# Reading the interface of a CarD minibinder

The target is CarD, an RNA polymerase-binding transcription factor from the Terrabacteria group. Its site combines exposed strands, nearby loops and a neighbouring helical surface.

Target sequence: MFKVGDKVVYPMHGAGVIEAIEEREVLGKKRKYYILRLPLGDMKVMIPLESEQAVGLREVIDEKEIQEVIKILKEPRSNGSGNWNRRYRANLEKMRSGNIYQLAEVVGNLSRREHDQGLSTGERKMLENARQMLISELALARNAEKNQVENMLEKLLA

Starting binder, 67 residues: QLPDAPDIFSKSPGDTPLAVRAGRTLYVAEDASAADREQVERLVERITELEGVPYRVVPLDLSRYFQ

In silico complex, binder last:
């Protein structure tokens, strides 16, 4: 169970802060909701407390885990084998896993592929989404501005 | 009708929602402004693209369900 001020990850959308826990009547039934601010156009999501585990909410990573993310971003990784469709699906599965380390692999691999060969339109969208998810979590985990995290990523991926 | 315990997307907790997610259906405010509609469209695109499953998008007068 989370409390106000907790930094959490809303799967596939990024990280946010629980701003409030509020009771609201929906269809004549009162329920408590987490109020979470998303990095999606100043929009907020209200998540029923009873849905916390079904939605897959988790706390943002700690400093030890951040250091492992940084290590992954620095290391060259295999792009995988096979054609474009196999590589695209493999990356998509890594993003769906909810695993920050697999997300970091996607960011690192696609960023380096962009520099070496260029990306397809689908891969470019995937990279941007993966970067935004990673940046939102790292920024919250370190209490840093997003542009500071963006600058760090540019240096790590150079 | 809306199912029990939907996820609610709004600009402010007290406002009528812009969208409500229930299972694989996304109910969107039918009277949203052009700017809010653009935000809802980006939300739908992000959910569909990243989660890799199609969502059924249904316009709905959300003010009737959230007061």
């Amino acid at each position: 169970m989370f409390k106000v001020g907790d930094k959490v990850v809303y799967p596939m959308h990024g990280a946010g802060v629980i701003e409030a826990i509020e009771e609201r009547e929906v269809l004549g039934k009162k329920r408590k909701y987490y109020i979470l601010r998303l990095p999606l156009g100043d929009m907020k999501v209200m998540i029923p407390l009873e849905s916390e585990q079904a939605v897959g909410l988790r706390e943002v990573i700690d400093e030890k885990e951040i250091q492992e993310v940084i290590k992954i971003l620095k290391e060259p990784r295999s792009n995988g084998s096979g054609n474009w469709n196999r590589r695209y699906r493999a990356n998509l599965e890594k993003m769906r896993s909810g695993n920050i380390y697999q997300l970091a692999e996607v960011v690192g691999n696609l960023s380096r592929r962009e520099h070496d060969q260029g990306l397809s339109t689908g891969e470019r969208k995937m990279l941007e989404n993966a970067r935004q998810m990673l940046i939102s979590e790292l920024a919250l985990a370190r209490n840093a501005e997003k542009n500071q995290v963006e600058n760090m990523l540019e240096k790590l991926l150079a | 009708q809306l199912p029990d315990a939907p996820d609610i997307f709004s600009k402010s907790p007290g406002d009528t929602p812009l969208a409500v997610r229930a299972g694989r259906t996304l109910y969107v405010a039918e009277d949203a402004s052009a700017a809010d509609r653009e935000q809802v469209e980006r939300l739908v695109e992000r959910i569909t693209e990243l989660e890799g499953v199609p969502y059924r998008v249904v316009p709905l007068d959300l003010s009737r369900y959230f007061q």

All structures and binding outcomes here are computed, not measured in a laboratory. Each step makes one mutation in the running best. Residues belong to the binder unless marked as the target's.

## The paired strand and its surroundings

Step 1. Does F66V, in the binder's tail, compromise recognition of the target?

Prediction: No, recognition is about the same. Valine rests against target V26 as phenylalanine does, and Y65 and Q67 gain backbone hydrogen bonds to target L27 and E25. A smaller hydrophobic group seems sufficient in this pose. The starting design remains the running best.

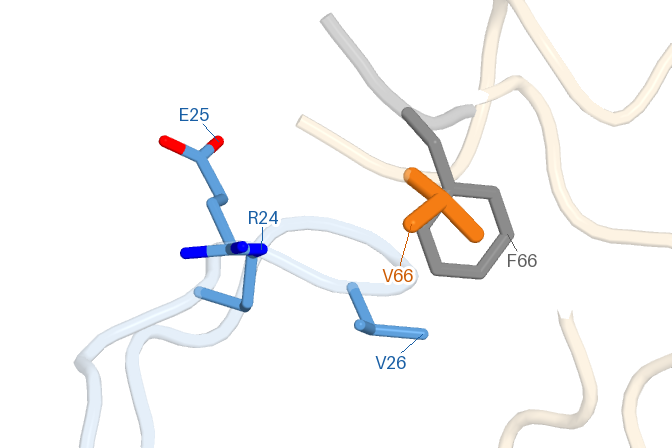
F66V near target R24, E25 and V26, with the old side chain gray, the new one orange and target residues blue. Throughout, dashed lines are the polar contacts of just the one model drawn; the text follows the consensus of the predictions, so the two can differ.

Step 2. Does S10F, in the binder's first strand, make the association less stable?

Prediction: No, it becomes far more stable. Serine pairs its backbone with target K44, whereas phenylalanine packs against target M43 and V45. The pose shifts, and F9 now forms the backbone pairing with target M46 that I8 made at the start. The strand appears to slide by one residue, seating the new ring on a hydrophobic patch. S10F is carried forward.

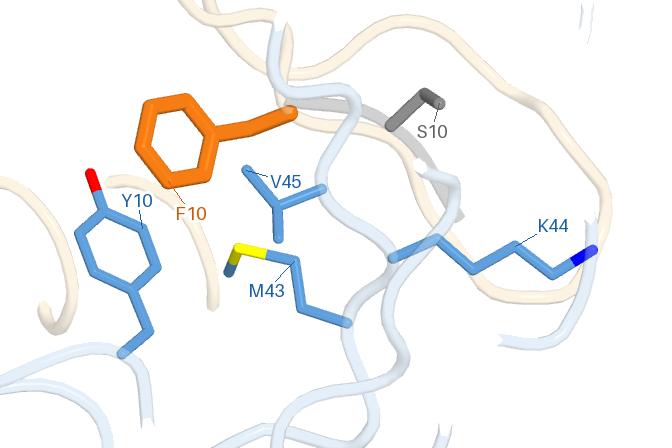
S10F near target Y10, M43, K44 and V45, with the old binder overlaid on the new pose.

Step 3. How does K11F, next along the strand, stack up against the running best on binding?

Prediction: Behind it. Phenylalanine keeps the backbone pairing with target K44 and the packing on target M46, and removes a positive charge near target R24. However, side-chain packing on target K44 disappears, as do P13's contacts with target R37 and K44. Relieving the apparent repulsion is not enough, and K11 stays.

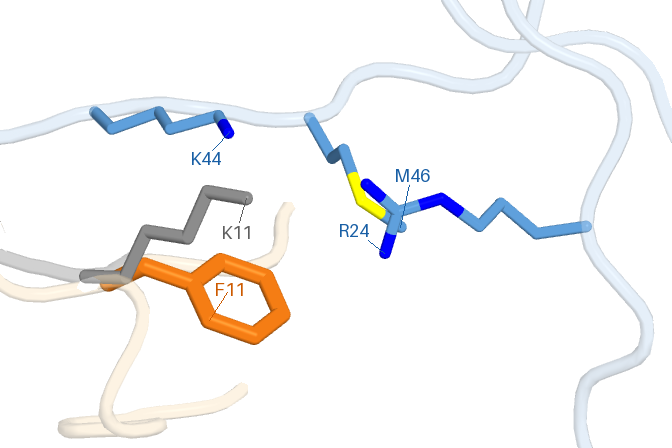
K11F near target R24, K44 and M46.

Step 4. Does L43Y, in the binder's first helix, compromise recognition?

Prediction: Yes, recognition is compromised. Leucine lies against target M43. Tyrosine does too, while also reaching target L40 and hydrogen bonding to target H13. Yet P13 loses contacts, and Q39 loses its hydrogen bond to target G41. The larger ring may disturb the surrounding fit, so L43 stays.

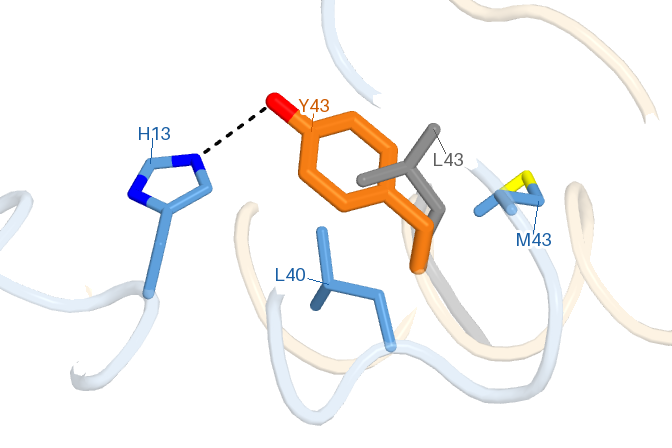
L43Y near target H13, L40 and M43.

Step 5. Does F9Q, in the strand, make the association less stable?

Prediction: No, it becomes more stable. Glutamine gives up the ring's packing on target V26 and Y33 but still pairs with and packs on target M46. Meanwhile F66 settles against target V26 and L27, and F10 reaches target H13. Removing the ring may make room for the tail. F9Q joins S10F in the running best.

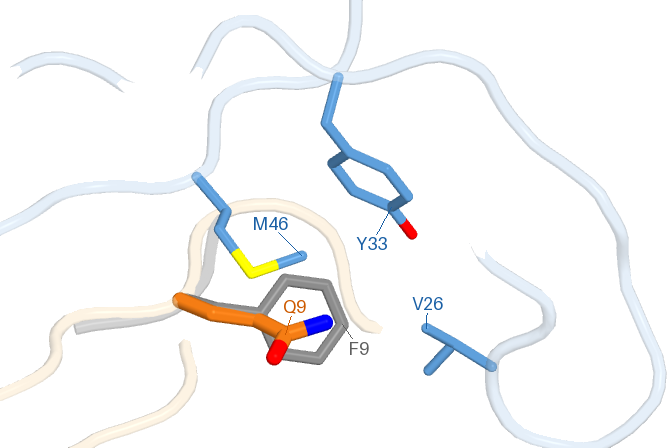
F9Q near target V26, Y33 and M46.

## Contacts around the edge

Step 6. How does Q39K, in the helix, stack up on binding?

Prediction: Roughly level. Glutamine hydrogen bonds to the backbone of target G41 and D42. Lysine keeps only the bond to target D42, adding packing and a salt bridge there, while R46 loses its bond to target M12. The gains and losses may cancel, and Q39 stays.

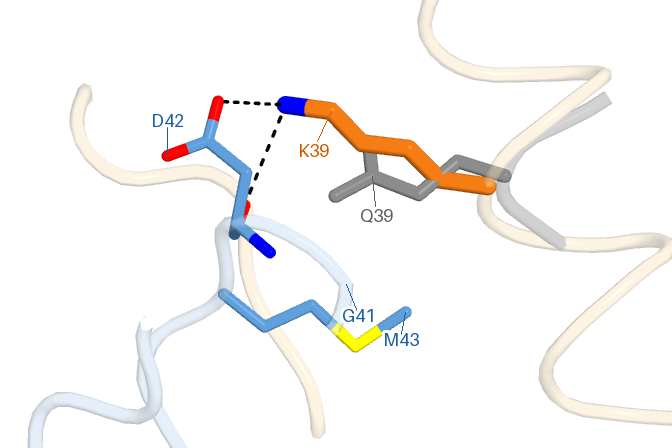
Q39K near target G41, D42 and M43.

Step 7. Does K11Y, in the strand, compromise recognition?

Prediction: No, recognition is essentially unaffected. Like lysine, tyrosine pairs with target K44 and packs on target M46. P13 loses the same contacts as with K11F, so that loss alone cannot explain the earlier setback. The hydroxyl or the intervening F9Q might matter, but the contacts do not decide it. K11 stays.

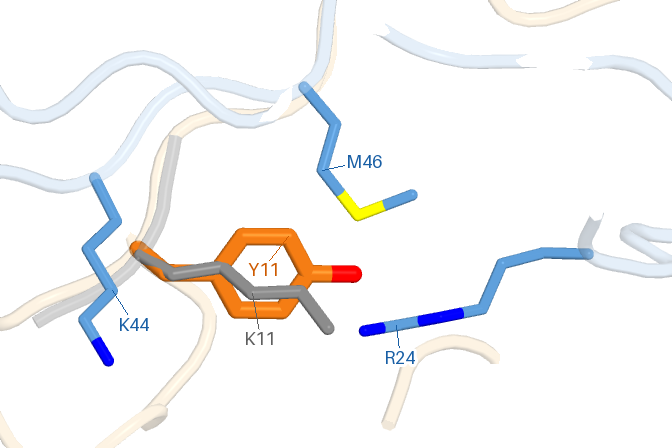
K11Y near target R24, K44 and M46.

Step 8. Does P13D, in the loop after the strand, make the association less stable?

Prediction: Yes, far less stable. Proline packs against target R37 and D42, and its backbone hydrogen bonds to target K44. Aspartate makes no lasting contact, and D15's salt bridge to target K44 also goes. Proline's rigid ring probably holds this loop in shape, so it stays.

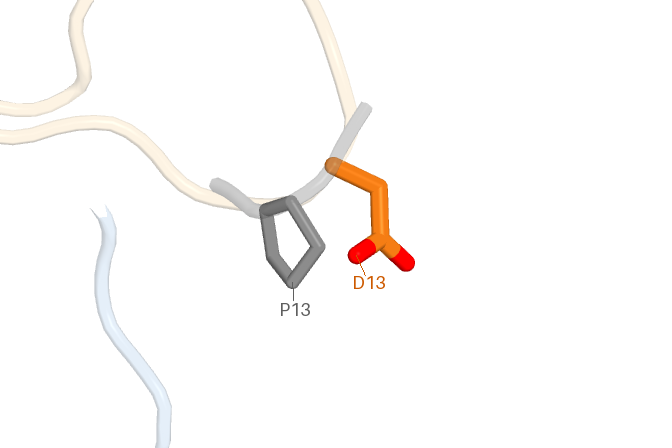
P13D, with the old binder overlaid on the new pose.

Step 9. How does F66V in the tail stack up against the present running best?

Prediction: Behind it. F66 now covers both target V26 and L27, and valine holds on to neither. The same mutation was neutral in step 1, but in this arrangement the tail seems to need phenylalanine's reach. A mutation's effect depends on the design that receives it. F66 stays.

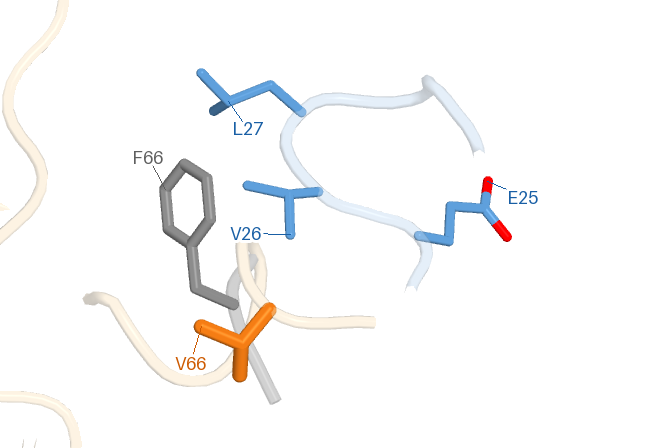
F66V near target E25, V26 and L27.

## The helix face and the strand's alignment

Step 10. Does E49M, in the helix, compromise recognition?

Prediction: No, recognition is about the same. Glutamate only grazes target L92, K125 and N129. Methionine packs on target M126 and N129 and makes a backbone hydrogen bond to target R96, but E51 loses its own bond to that residue, and R46 its bond to target M12. This looks like an even exchange, and E49 stays.

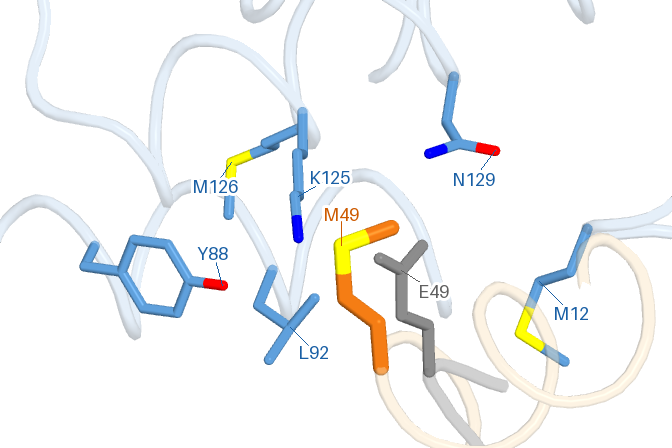
E49M near target L92, K125, M126 and N129.

Step 11. Does L43G, in the helix, make the association less stable?

Prediction: Yes, far less stable. Glycine has no side chain to replace leucine's packing on target M43, and R46 lets go of target M12. Glycine also tends to destabilize helices. Together with L43Y, this suggests a place for a medium-sized hydrophobic residue. L43 stays.

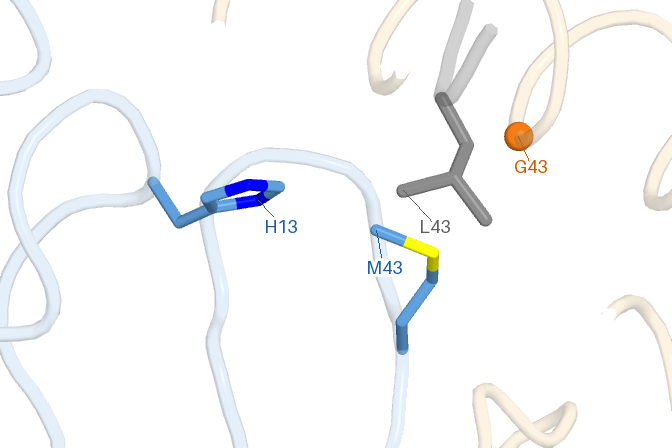
L43G near target H13 and M43.

Step 12. How does Q9Y, in the strand, stack up on binding?

Prediction: Far behind. Tyrosine abandons glutamine's pairing with target M46, instead packing on target H13, L38 and V45 and hydrogen bonding to the histidine. The pose shifts and I8 pairs with target M46 again, apparently restoring the starting alignment. Phenylalanine here allowed the newer alignment, so ring size alone is no explanation. Q9 stays.

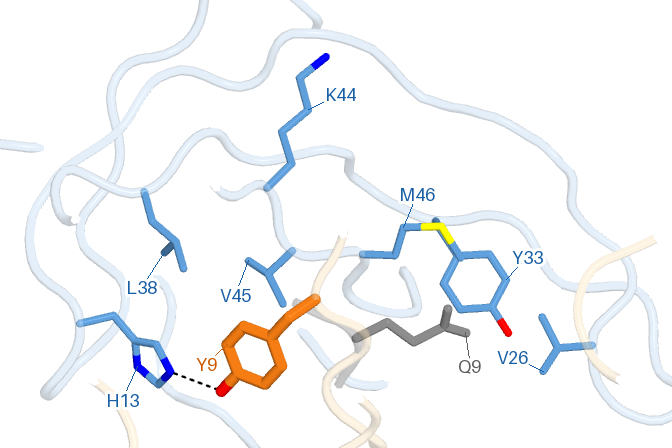
Q9Y near target H13, L38, V45 and M46.

Step 13. Does R46S, in the helix, compromise recognition?

Prediction: Yes, recognition is compromised. Arginine packs along target H13 and L40 and hydrogen bonds to the backbone of target M12. Serine merely brushes target L40 and is probably too short to span this surface. R46 stays.

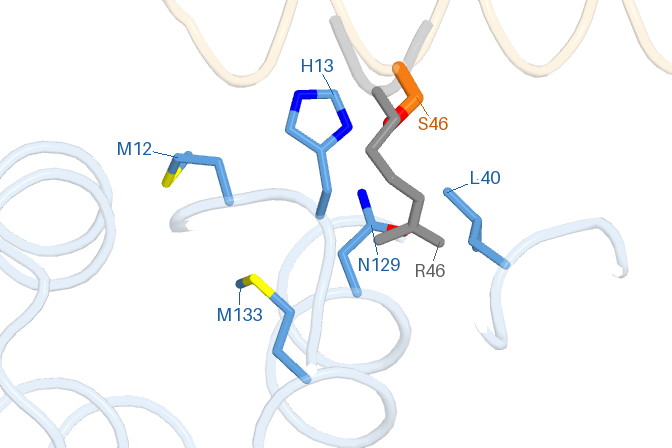
R46S near target M12, H13 and L40.

## Loops and side chains flanking the core

Step 14. Does P13S, in the loop, make the association less stable?

Prediction: Yes, far less stable. Like aspartate, serine loses proline's contacts with target R37, D42 and K44, and D15's salt bridge breaks again. Because serine is neutral, the shared cause is more likely the missing ring than an added charge. P13 stays.

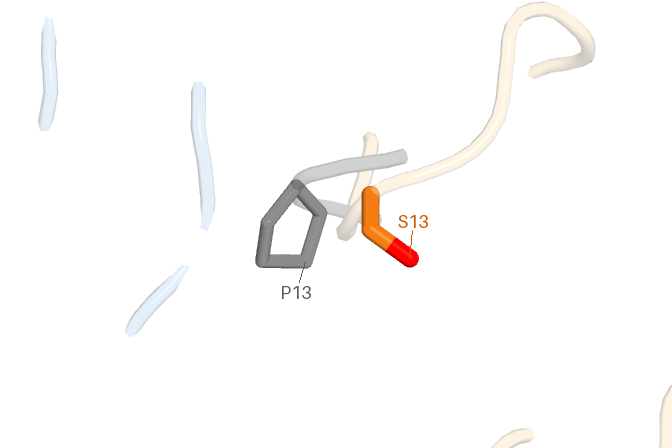
P13S, with the old binder overlaid on the new pose.

Step 15. How does R46F, in the helix, stack up on binding?

Prediction: Behind it. Phenylalanine packs on target M12, H13, L40 and N129 but cannot make arginine's hydrogen bond. As with R46S, Q39 also loses its bond to target D42. Length combined with a polar tip may be what suits this position, although steps 6 and 10 tolerate losing the bond to target M12. R46 stays.

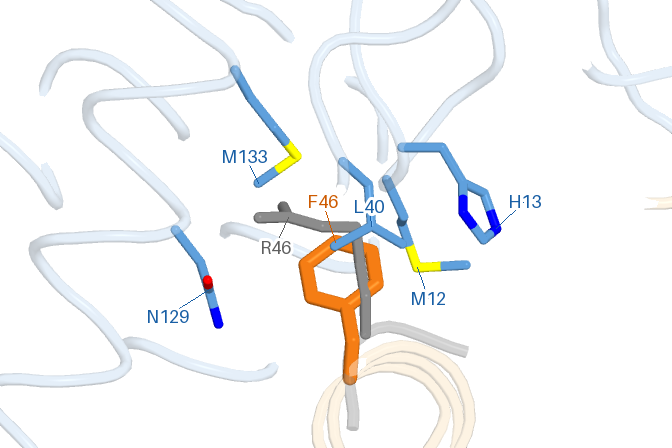
R46F near target M12, H13, L40 and N129.

Step 16. Does P6V, in the loop before the strand, compromise recognition?

Prediction: Yes, severely. Proline rests on target L27 and makes a backbone hydrogen bond to target R31. Valine only skims target I47, P48 and V55. The pose shifts and Q9 comes unpaired from target M46, despite new salt bridges from D4. Proline probably helps line up the strand, so it stays.

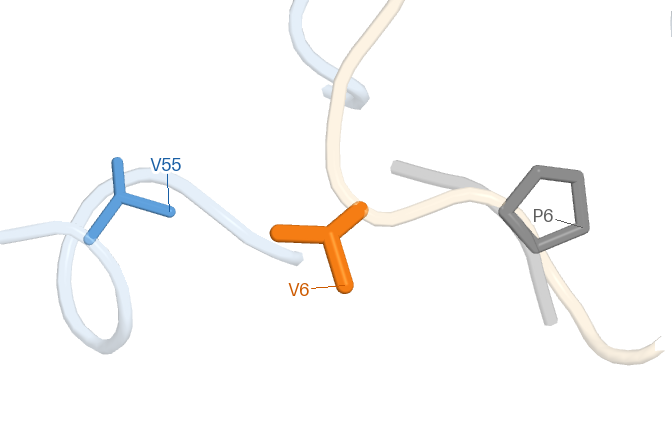
P6V near target V55, with the old binder overlaid on the new pose.

Step 17. Does I8F, in the strand, make the association less stable?

Prediction: Yes, far less stable. Isoleucine packs against target I47, and its branched side chain suits a strand. With phenylalanine, the complex has no reliably predicted arrangement, so crowding by the ring is only a guess. I8 stays.

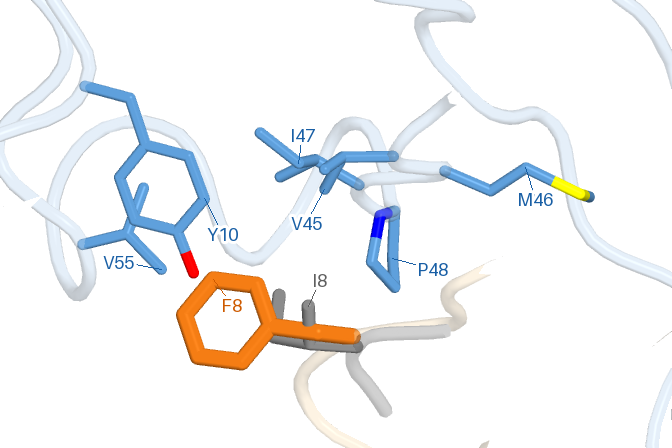
I8F near target Y10, V45, I47 and V55.

## What CarD wants from a binder

The overall best carries S10F and F9Q. It is predicted to bind far better than the starting design, with a confidently modelled interface.

Final sequence: QLPDAPDIQFKSPGDTPLAVRAGRTLYVAEDASAADREQVERLVERITELEGVPYRVVPLDLSRYFQ

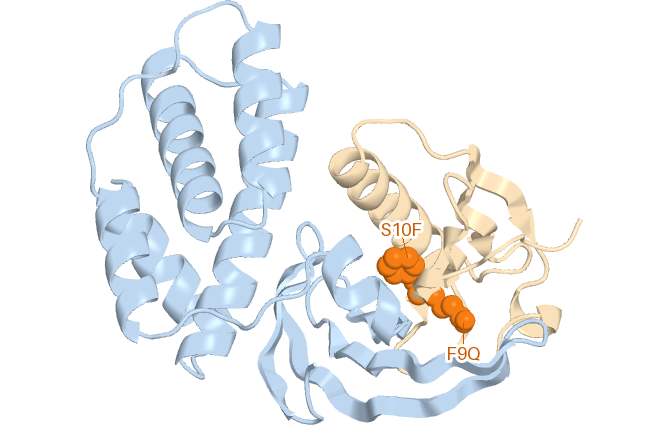
The final complex, with the target pale blue, the binder pale orange and the side chains that differ from the start as orange spheres.

The predictions favor a strand whose positions 9 and 11 pair with target M46 and K44. They favor an aromatic ring at 10 against target H13, M43 and V45, isoleucine at 8 against target I47, and glutamine over either ring tried at 9. Prolines at 6 and 13 appear to brace the strand's ends.

Beyond the strand, they favor medium-sized, hydrophobic leucine at 43 against target M43, long, polar-tipped arginine at 46 across target M12, H13 and L40, and phenylalanine at 66 over target V26 and L27. Positions 39 and 49 tolerate the mutations tried, and 11 accepts tyrosine, though phenylalanine there fares worse.

The changes to avoid, on these predictions, are replacing either proline, putting a ring at 8, shrinking 43, 46 or 66, and adding local contacts at the expense of the strand's alignment or the neighbouring fit.